Side-chain changes in a minibinder against an SMI1/KNR4 family protein

Target, an SMI1/KNR4 family protein from Lysobacter: MGFKEDLLQTGLVVEQEIEGCSQEEVDALAKSIGRPLPKAYVEFLLAMGRKAGDFMAGTDTFWRHLSWLQKTAERLVAERSAAPLPESAFVFYMHQGYEFGYFLLDEGDDPPVYQFVTMKARSERVTDSLTGYFNEMLKLFRE

Starting binder, 65 residues: NKIKKIIKKAKKYSKIFKIIFLLDFAKSDDDDDDGGANQFRYFLIIRYFDKLLLRFIRRLKKLMR

Predicted starting complex, target first:
Amino acid sequence: MGFKEDLLQTGLVVEQEIEGCSQEEVDALAKSIGRPLPKAYVEFLLAMGRKAGDFMAGTDTFWRHLSWLQKTAERLVAERSAAPLPESAFVFYMHQGYEFGYFLLDEGDDPPVYQFVTMKARSERVTDSLTGYFNEMLKLFRE
Amino acid sequence: NKIKKIIKKAKKYSKIFKIIFLLDFAKSDDDDDDGGANQFRYFLIIRYFDKLLLRFIRRLKKLMR
């Protein structure tokens, strides 16, 4: 059940193209938001949070994007006159301004994923778990 | 530089296709579907086309070597 091992097994990425965040970086992020991160997200960050070859190319989901992601998501919600995101929302990806995804910090260690779509100015629950979301992304990458 | 121009055109046509596809999503009827599952499917297709574009660009760049 390792994200890095699953990515390597695709044959589409070599180990040198994969870089995780350090435990210190993950701990600092959790401290900065004042809440623990879901275990599934910590596992993603440690496995490949800095880069993952072409996996999820075109999506801003990596460490260098995270501070920018929150601000950009809030701007898109406001521009569309949508309801503010829940207070516990953590935005973990943005795809080219078409949509962004988040989970709620109070929904457990493998939380559901919600996707805000700018065209309809609303969110839907798109997967039952964060692990499920990343597994769908791996499935897409393999195809 | 021919390859750079081809890459630029490929990106332009990909964007046009996504706009057309997103217009179809906008017209989709919300009345009778699982909104999250339908929405996710549309945006998985967008992601798939972005993956294809990336692979195409990588092939062209190999030809420059």

The site spans target strands bearing H95, Y98, E99, Q115, V117 and E124, and a largely nonpolar helical surface that includes Y133, M137, L140 and F141. Target loops add D54, Q96, M119, K120 and E143. The binder has two helices joined by an aspartate-rich loop. Its first helix lies against target Y98 and M119, while the second supplies most of the contacts.

All structures and effects on binding are a prediction model's estimates, presumably reasonable but not measured. Each candidate is built on and compared with the working design, the best one so far. Residues belong to the binder unless identified as the target's.

Candidate 1. Against the target, the form with K18R, D33E and I45K is predicted to perform worse than the starting design. In the first helix, R18 keeps lysine's hydrogen bond to target Q96 and its packing against target Y98. Positions 33 and 45 make no lasting contact before or after, so the contacts do not explain the loss.

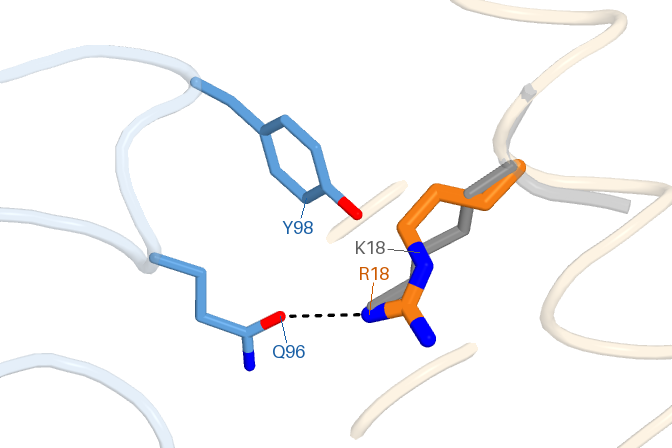
K18R beside target Q96 and Y98, with the old side chain gray, the new one orange and target residues blue. Here and below, any dashes link polar atoms that lie close in one sampled model; the description keeps to bonds found in a majority of the models.

Candidate 2. In the model, A10S, K18R and A26G render the binder far less sticky toward the target. No reliable bound arrangement emerges. A26 normally rests on target M119, whereas A10 lies outside the interface. Serine and glycine both favor helices less than alanine does, so a less stable first helix may contribute.

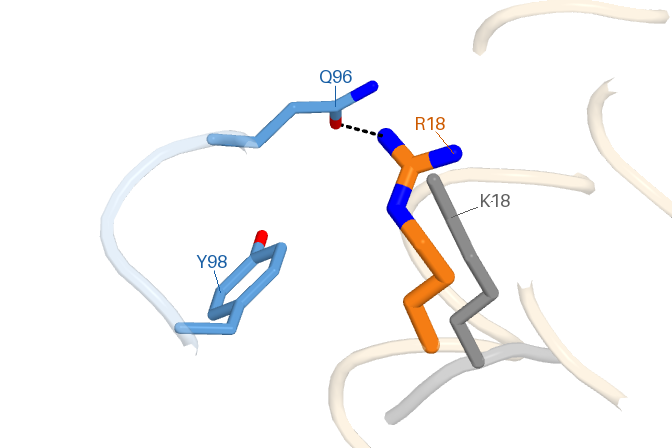
K18R with target residues Q96 and Y98.

Candidate 3. The predicted interaction made by the N1S, D50F variant loses much of its strength against the working design. The binder can no longer be placed with confidence. N1 has no stable contact to lose, but D50, in the second helix, hydrogen-bonds to target H95 and Q96. Phenylalanine cannot make those bonds, which plausibly matters in this sequence context.

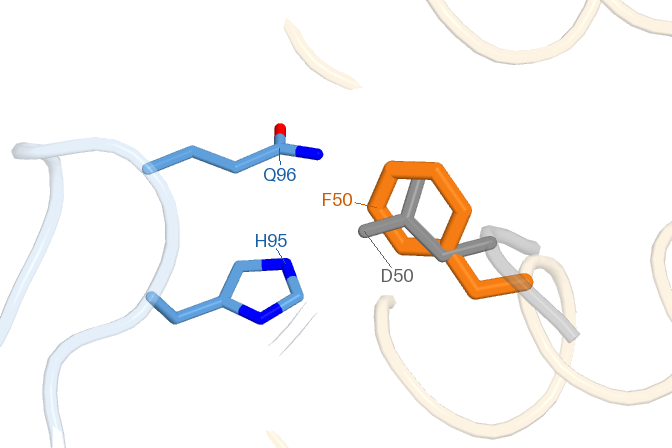
D50F next to target H95 and Q96.

Candidate 4. For F43M, I46V and D50F, computed binding to the target is much lower, and the complex is uncertain. In the working design, F43 lies on target E99, Q115 and V117, and I46 grazes target H95. Because D50F is shared with the previous candidate, the result says little about the other two changes individually.

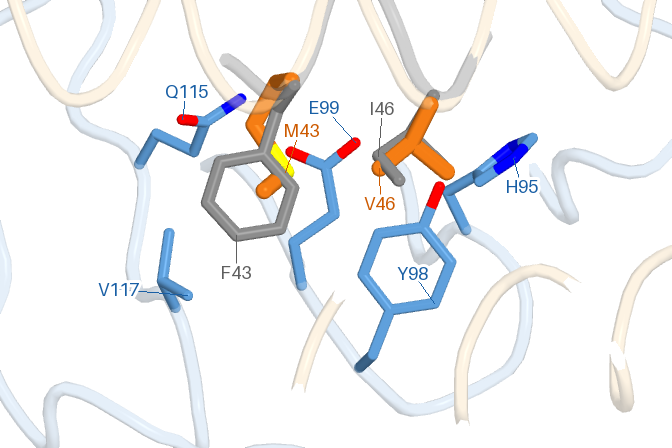
F43M and I46V with target H95, Y98, E99, Q115 and V117.

Candidate 5. The F43Q, Y48K, D50F variant loses much of its predicted affinity and has no dependable binding mode. Besides giving up the D50 hydrogen bonds, it replaces two aromatic rings with flexible polar chains. That may weaken packing at target V117 for position 43, and at target L140 and E143 for position 48.

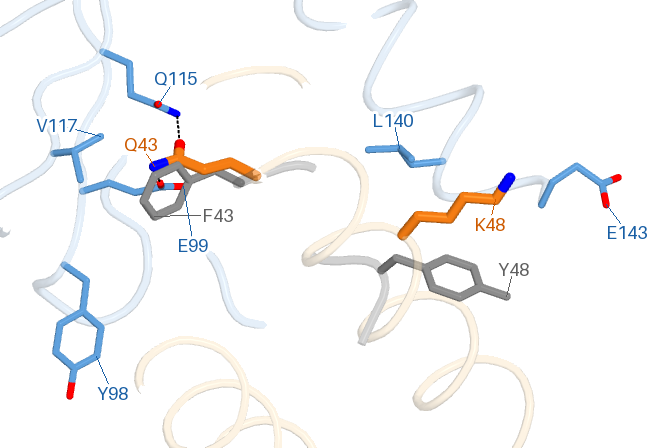
F43Q and Y48K with target E99, Q115, V117, L140 and E143.

Candidate 6. Against the target, the K18N, S28Y form is expected to perform worse than the working design. N18 still packs against target Y98 but drops the hydrogen bond to target Q96, perhaps because asparagine is shorter. In the loop, Y28 loses serine's faint contact with target K120. A new contact between L54 and target A57 evidently does not compensate.

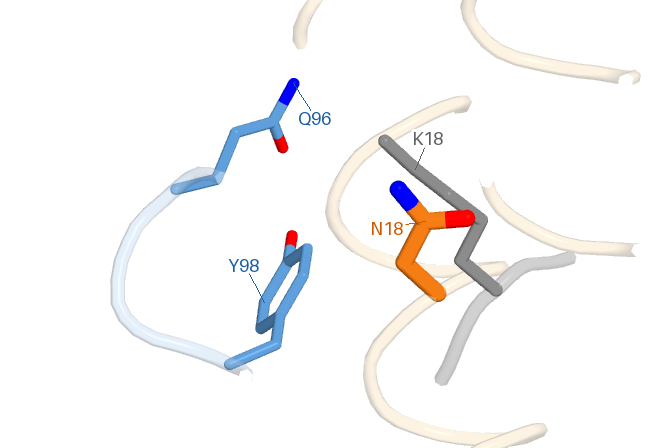
K18N near target Q96 and Y98.

Candidate 7. As modelled, K18I, G36R, F40W and D50S make the binder much less sticky, with no trustworthy placement. Isoleucine cannot keep the K18 hydrogen bond, and serine removes the charge of D50. F40 sits among target V126, T127, Y133, E136 and M137, and G36 passes close to target E124, so larger residues may crowd both positions. These possible causes cannot be separated.

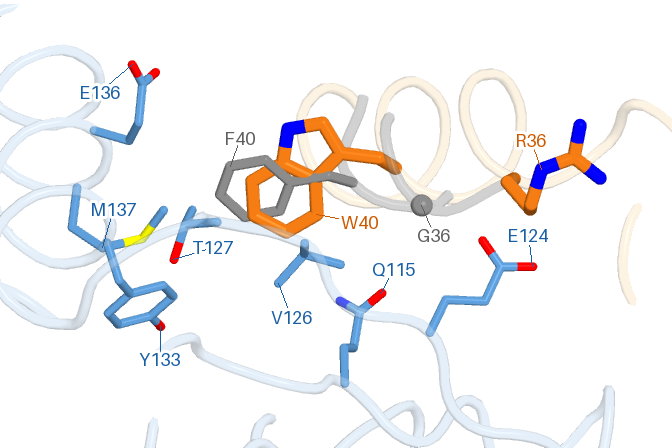
F40W and G36R with target E124, V126, T127, Y133, E136 and M137.

Candidate 8. The computed interaction of the K18E, Q39R variant is far weaker than that of the working design, and its geometry is unresolved. Q39, early in the second helix, hydrogen-bonds to both the backbone and side chain of target Q115. Its amide can donate and accept hydrogen bonds, whereas arginine's side chain only donates and may fit poorly. K18E also reverses a charge beside target Q96.

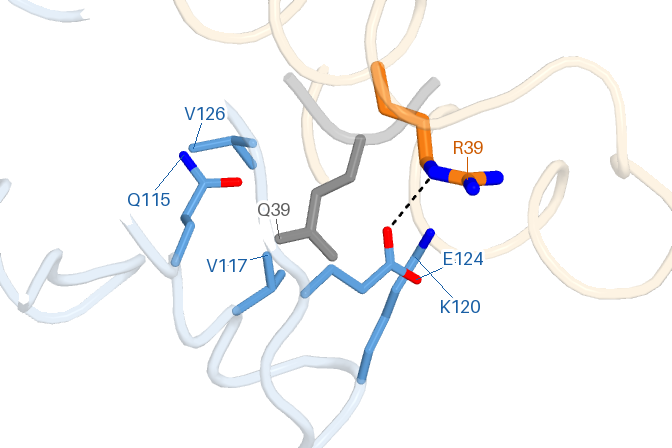
Q39R among target Q115, V117, K120, E124 and V126.

Candidate 9. For L23D and F43M, predicted binding to the target is higher. M43 keeps the ring's contacts with target E99, Q115 and V117, and position 23 in the first helix still only brushes target M119. R47 gains packing against target T59, while Q39 loses packing against target Q115 but keeps its hydrogen bonds. Flexible methionine may let the second helix settle differently, although neither change is tested alone. Both are carried forward.

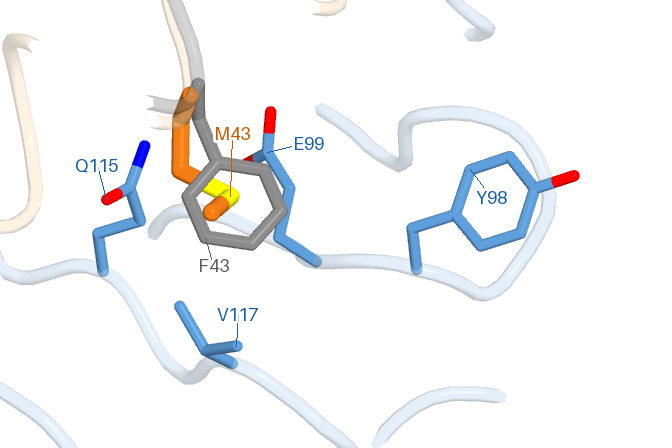
F43M against target Y98, E99, Q115 and V117.

Candidate 10. The K15R, D34K, Q39M variant loses affinity in the prediction. M39 preserves packing against target V117 and E124 but lacks the hydrogen bonds to target Q115, a likely cost. Position 15 remains marginal at target Y98, and K34 loses a slight loop contact with target E124. R47 also loses its packing against target T59. New backbone hydrogen bonds from F25, A26 and S28 to target K120 do not offset the losses.

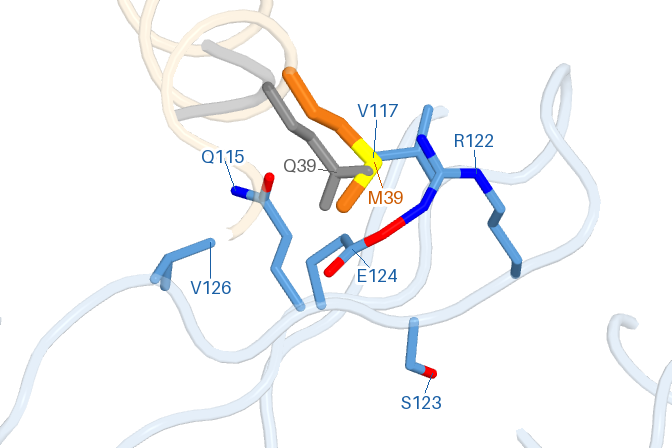
Q39M with target Q115, V117, R122 and E124.

Candidate 11. Against the target, the D23E, F25K, Q39E, F40Y form performs far worse than the working design in the model, which finds no convincing complex. Position 23 is peripheral, but F25K removes a ring from target V117 and K120. Q39E would put a negative charge near target E124, and F40Y a hydroxyl into a mostly nonpolar patch. Any of these could contribute.

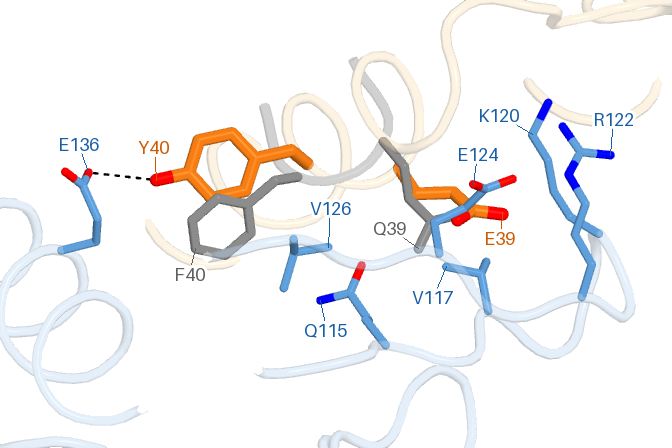
Q39E and F40Y with target Q115, V117, E124, V126 and E136.

Candidate 12. In the prediction, F40L and L44M leave the binder about as sticky as before. The smaller L40 retains target V126 and E136 but loses target T127, Y133 and M137. One helical turn along, M44 packs against target E136 and M137, which leucine only skims. Methionine may thus replace some of the lost coverage. R55 also loses its hydrogen bond to the target F141 backbone, and the working design is unchanged.

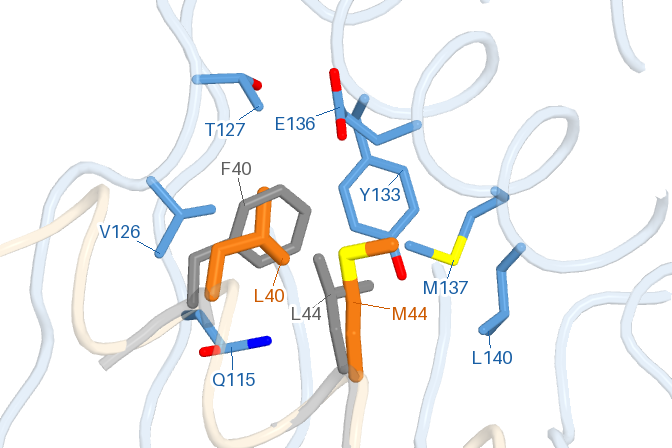
F40L and L44M with target V126, T127, Y133, E136, M137 and L140.

Candidate 13. The modelled interaction of the G35N, L54M variant roughly keeps the strength of the working design. At the start of the second helix, N35 packs against target E124, which glycine hardly reaches. M54 gives up leucine's light touch on target A57. The effects may be small or may cancel, and neither change is kept.

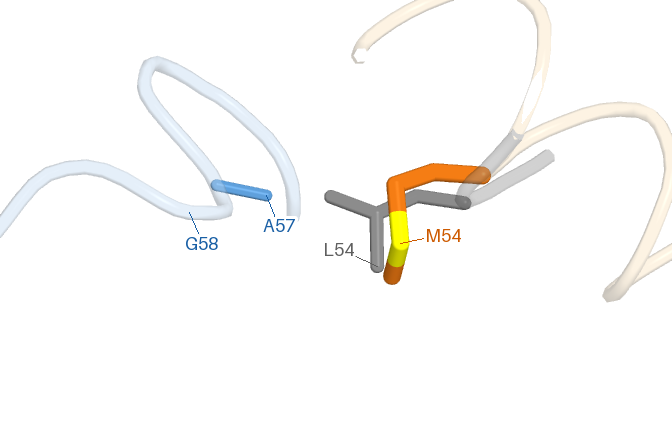
L54M near target A57 and G58.

Candidate 14. For F25D, R47I and R58P, expected binding is much lower, with no well-defined complex. In the working design, R47 forms a salt bridge with target E99, hydrogen-bonds to target T59 and Y133, and lies against target H95. Isoleucine can supply none of these polar links. Proline removes the R58 salt bridge to target D54 and may distort the helix, while F25D swaps a packing ring for a charge.

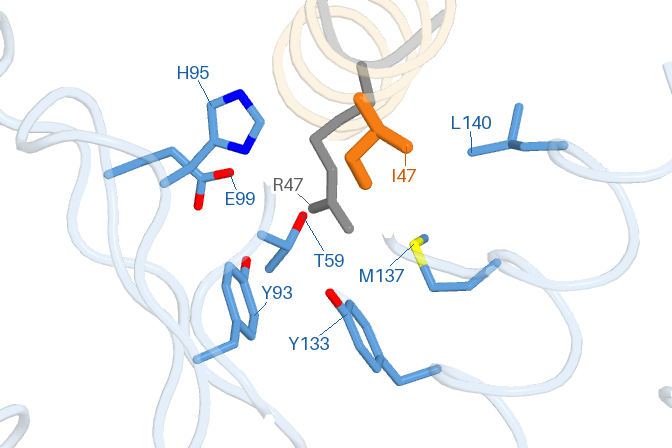
R47I among target T59, Y93, H95, E99 and Y133.

Candidate 15. The D30N, Y48R, K51L variant gains predicted affinity. In the second helix, R48 keeps tyrosine's packing against target L140 and adds a salt bridge to target E143. L51 stays on target F141 while giving up lysine's hydrogen bonds to the target backbone, and loop position 30 has no persistent contact in either form. Pairing a charge with the acid and a hydrocarbon with the ring plausibly helps, though the credit cannot be divided. All three changes enter the working design.

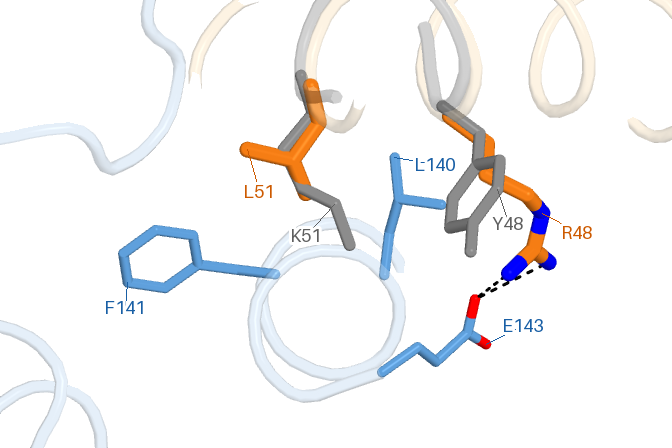
K51L and Y48R beside target L140, F141 and E143.

Candidate 16. Against the target, the S14Y, D29K, I46V, D50F form is predicted to perform better than the working design. F50 trades aspartate's hydrogen bonds for packing against target G58 and Q96. Y14 and V46 lightly touch target Q96 and Y98, respectively, and K29 has no regular partner. F25 shifts from target V117 to target M119 and gains a backbone hydrogen bond to target K120, while N30 meets target R122. D50F accompanies large losses in candidates 3 to 5, so its effect appears to depend on the surrounding sequence, possibly including the neighboring L51. All four changes are kept.

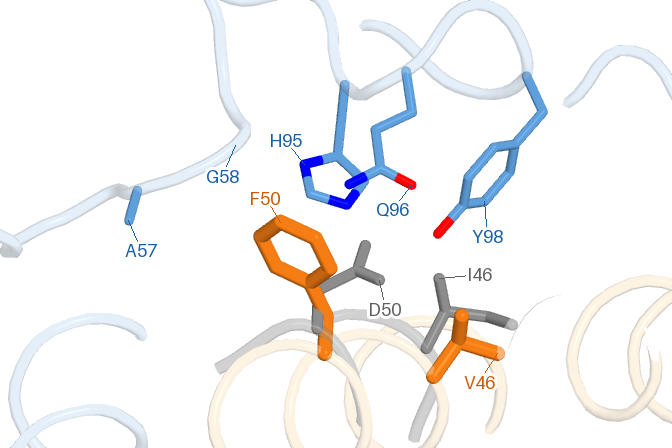
D50F and I46V with target A57, G58, H95, Q96 and Y98.

Candidate 17. As computed, A26G, F50Y and R58K render the binder neither clearly more nor less sticky. Y50 covers the same target G58 and Q96, and K58 preserves the salt bridge to target D54, as conservative replacements often do. G26 loosens the contact with target M119. Y14 gains a hydrogen bond to target Q96, while N30 loses target K120 and R122. The changes are not adopted.

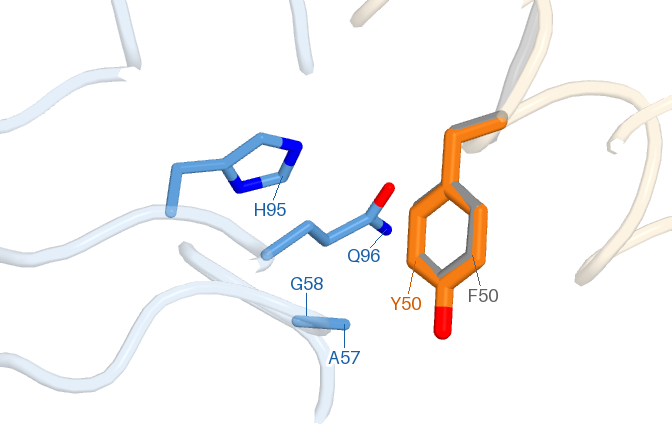
F50Y next to target A57, G58, H95 and Q96.

Candidate 18. The interaction made by the G35K, L44K, R48Y, F50L variant is predicted to be far weaker, and no credible placement remains. G35 is at the edge of the interface, but L44K would bring a charge close to nonpolar target M137 and L140. R48Y removes the salt bridge to target E143, and F50L takes the flat ring off target G58. The loss may be cumulative.

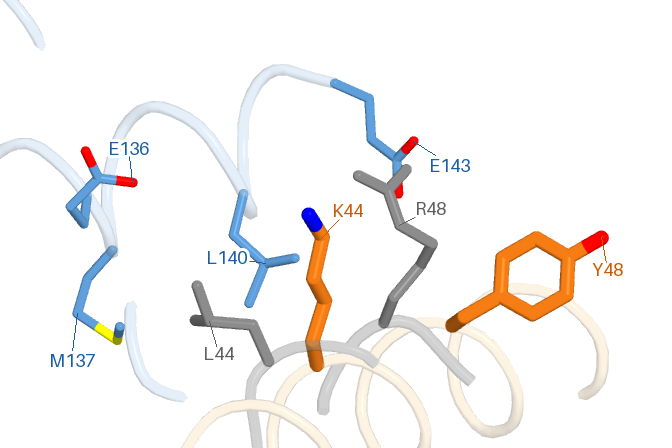
L44K and R48Y, laid onto the earlier design's pose, with target E136, M137, L140 and E143.

Candidate 19. For N30W, G35N, Q39I and R47N, modelled binding is much lower, and the bound structure is uncertain. G35N is tolerated in candidate 13, which points toward the other changes. Isoleucine cannot reproduce the Q39 hydrogen bonds to target Q115, and asparagine lacks the reach and charge that R47 uses at target E99. N30W may also disturb loop contacts with target K120 and R122.

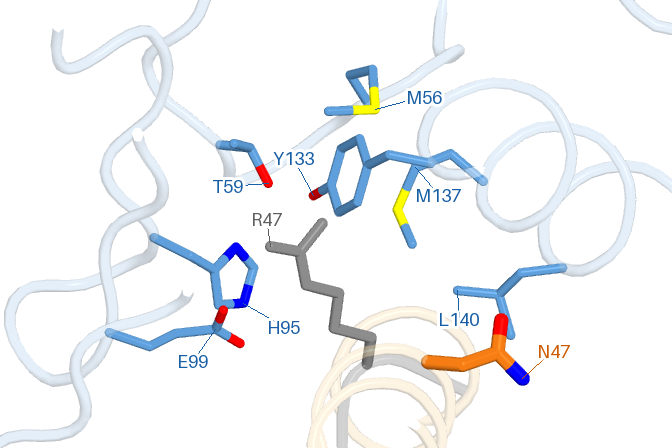
R47N, laid onto the earlier design's pose, with target T59, H95, E99 and Y133.

The best design overall is candidate 16, which carries S14Y, L23D, D29K, D30N, F43M, I46V, Y48R, D50F and K51L. It is predicted to bind far better than the starting design, and its interface is modelled with confidence.

Final binder: NKIKKIIKKAKKYYKIFKIIFLDDFAKSKNDDDDGGANQFRYMLIVRRFFLLLLRFIRRLKKLMR

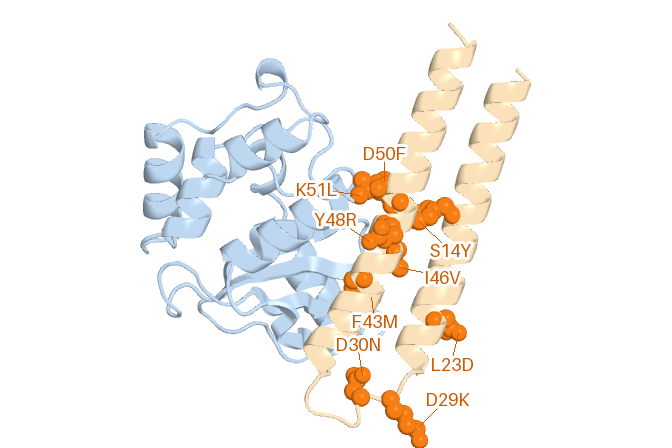
The final complex, with the target pale blue, the binder pale orange and side chains that differ from the start as orange spheres.

The predictions favor a second helix that combines specific polar links with nonpolar packing. Glutamine at 39 pairs with target Q115, and arginine at 47 reaches target T59, E99 and Y133. Every candidate replacing either fares worse, though always alongside other changes. Between them, hydrophobic residues suit position 40, against target V126 and M137, and position 43, against target V117. Phenylalanine and methionine fill these roles, and leucine serves at 40 when accompanied by M44.

Further along, the favored combination is arginine at 48 for target E143, an aromatic ring at 50 over target G58 and Q96, leucine at 51 beside target L140, and a positive charge at 58 for target D54. The ring at 50 is favored only in the later sequence context. In the first helix, the preferred design retains K18 for target Q96 and Y98, with nonpolar L22, F25 and A26 around target M119.

The predictions disfavor combinations that remove the polar links at 39 or 47, put charges at nonpolar positions 25 or 44, enlarge F40, or introduce proline into the second helix. Since every candidate carries several changes, these preferences are best supported as combinations.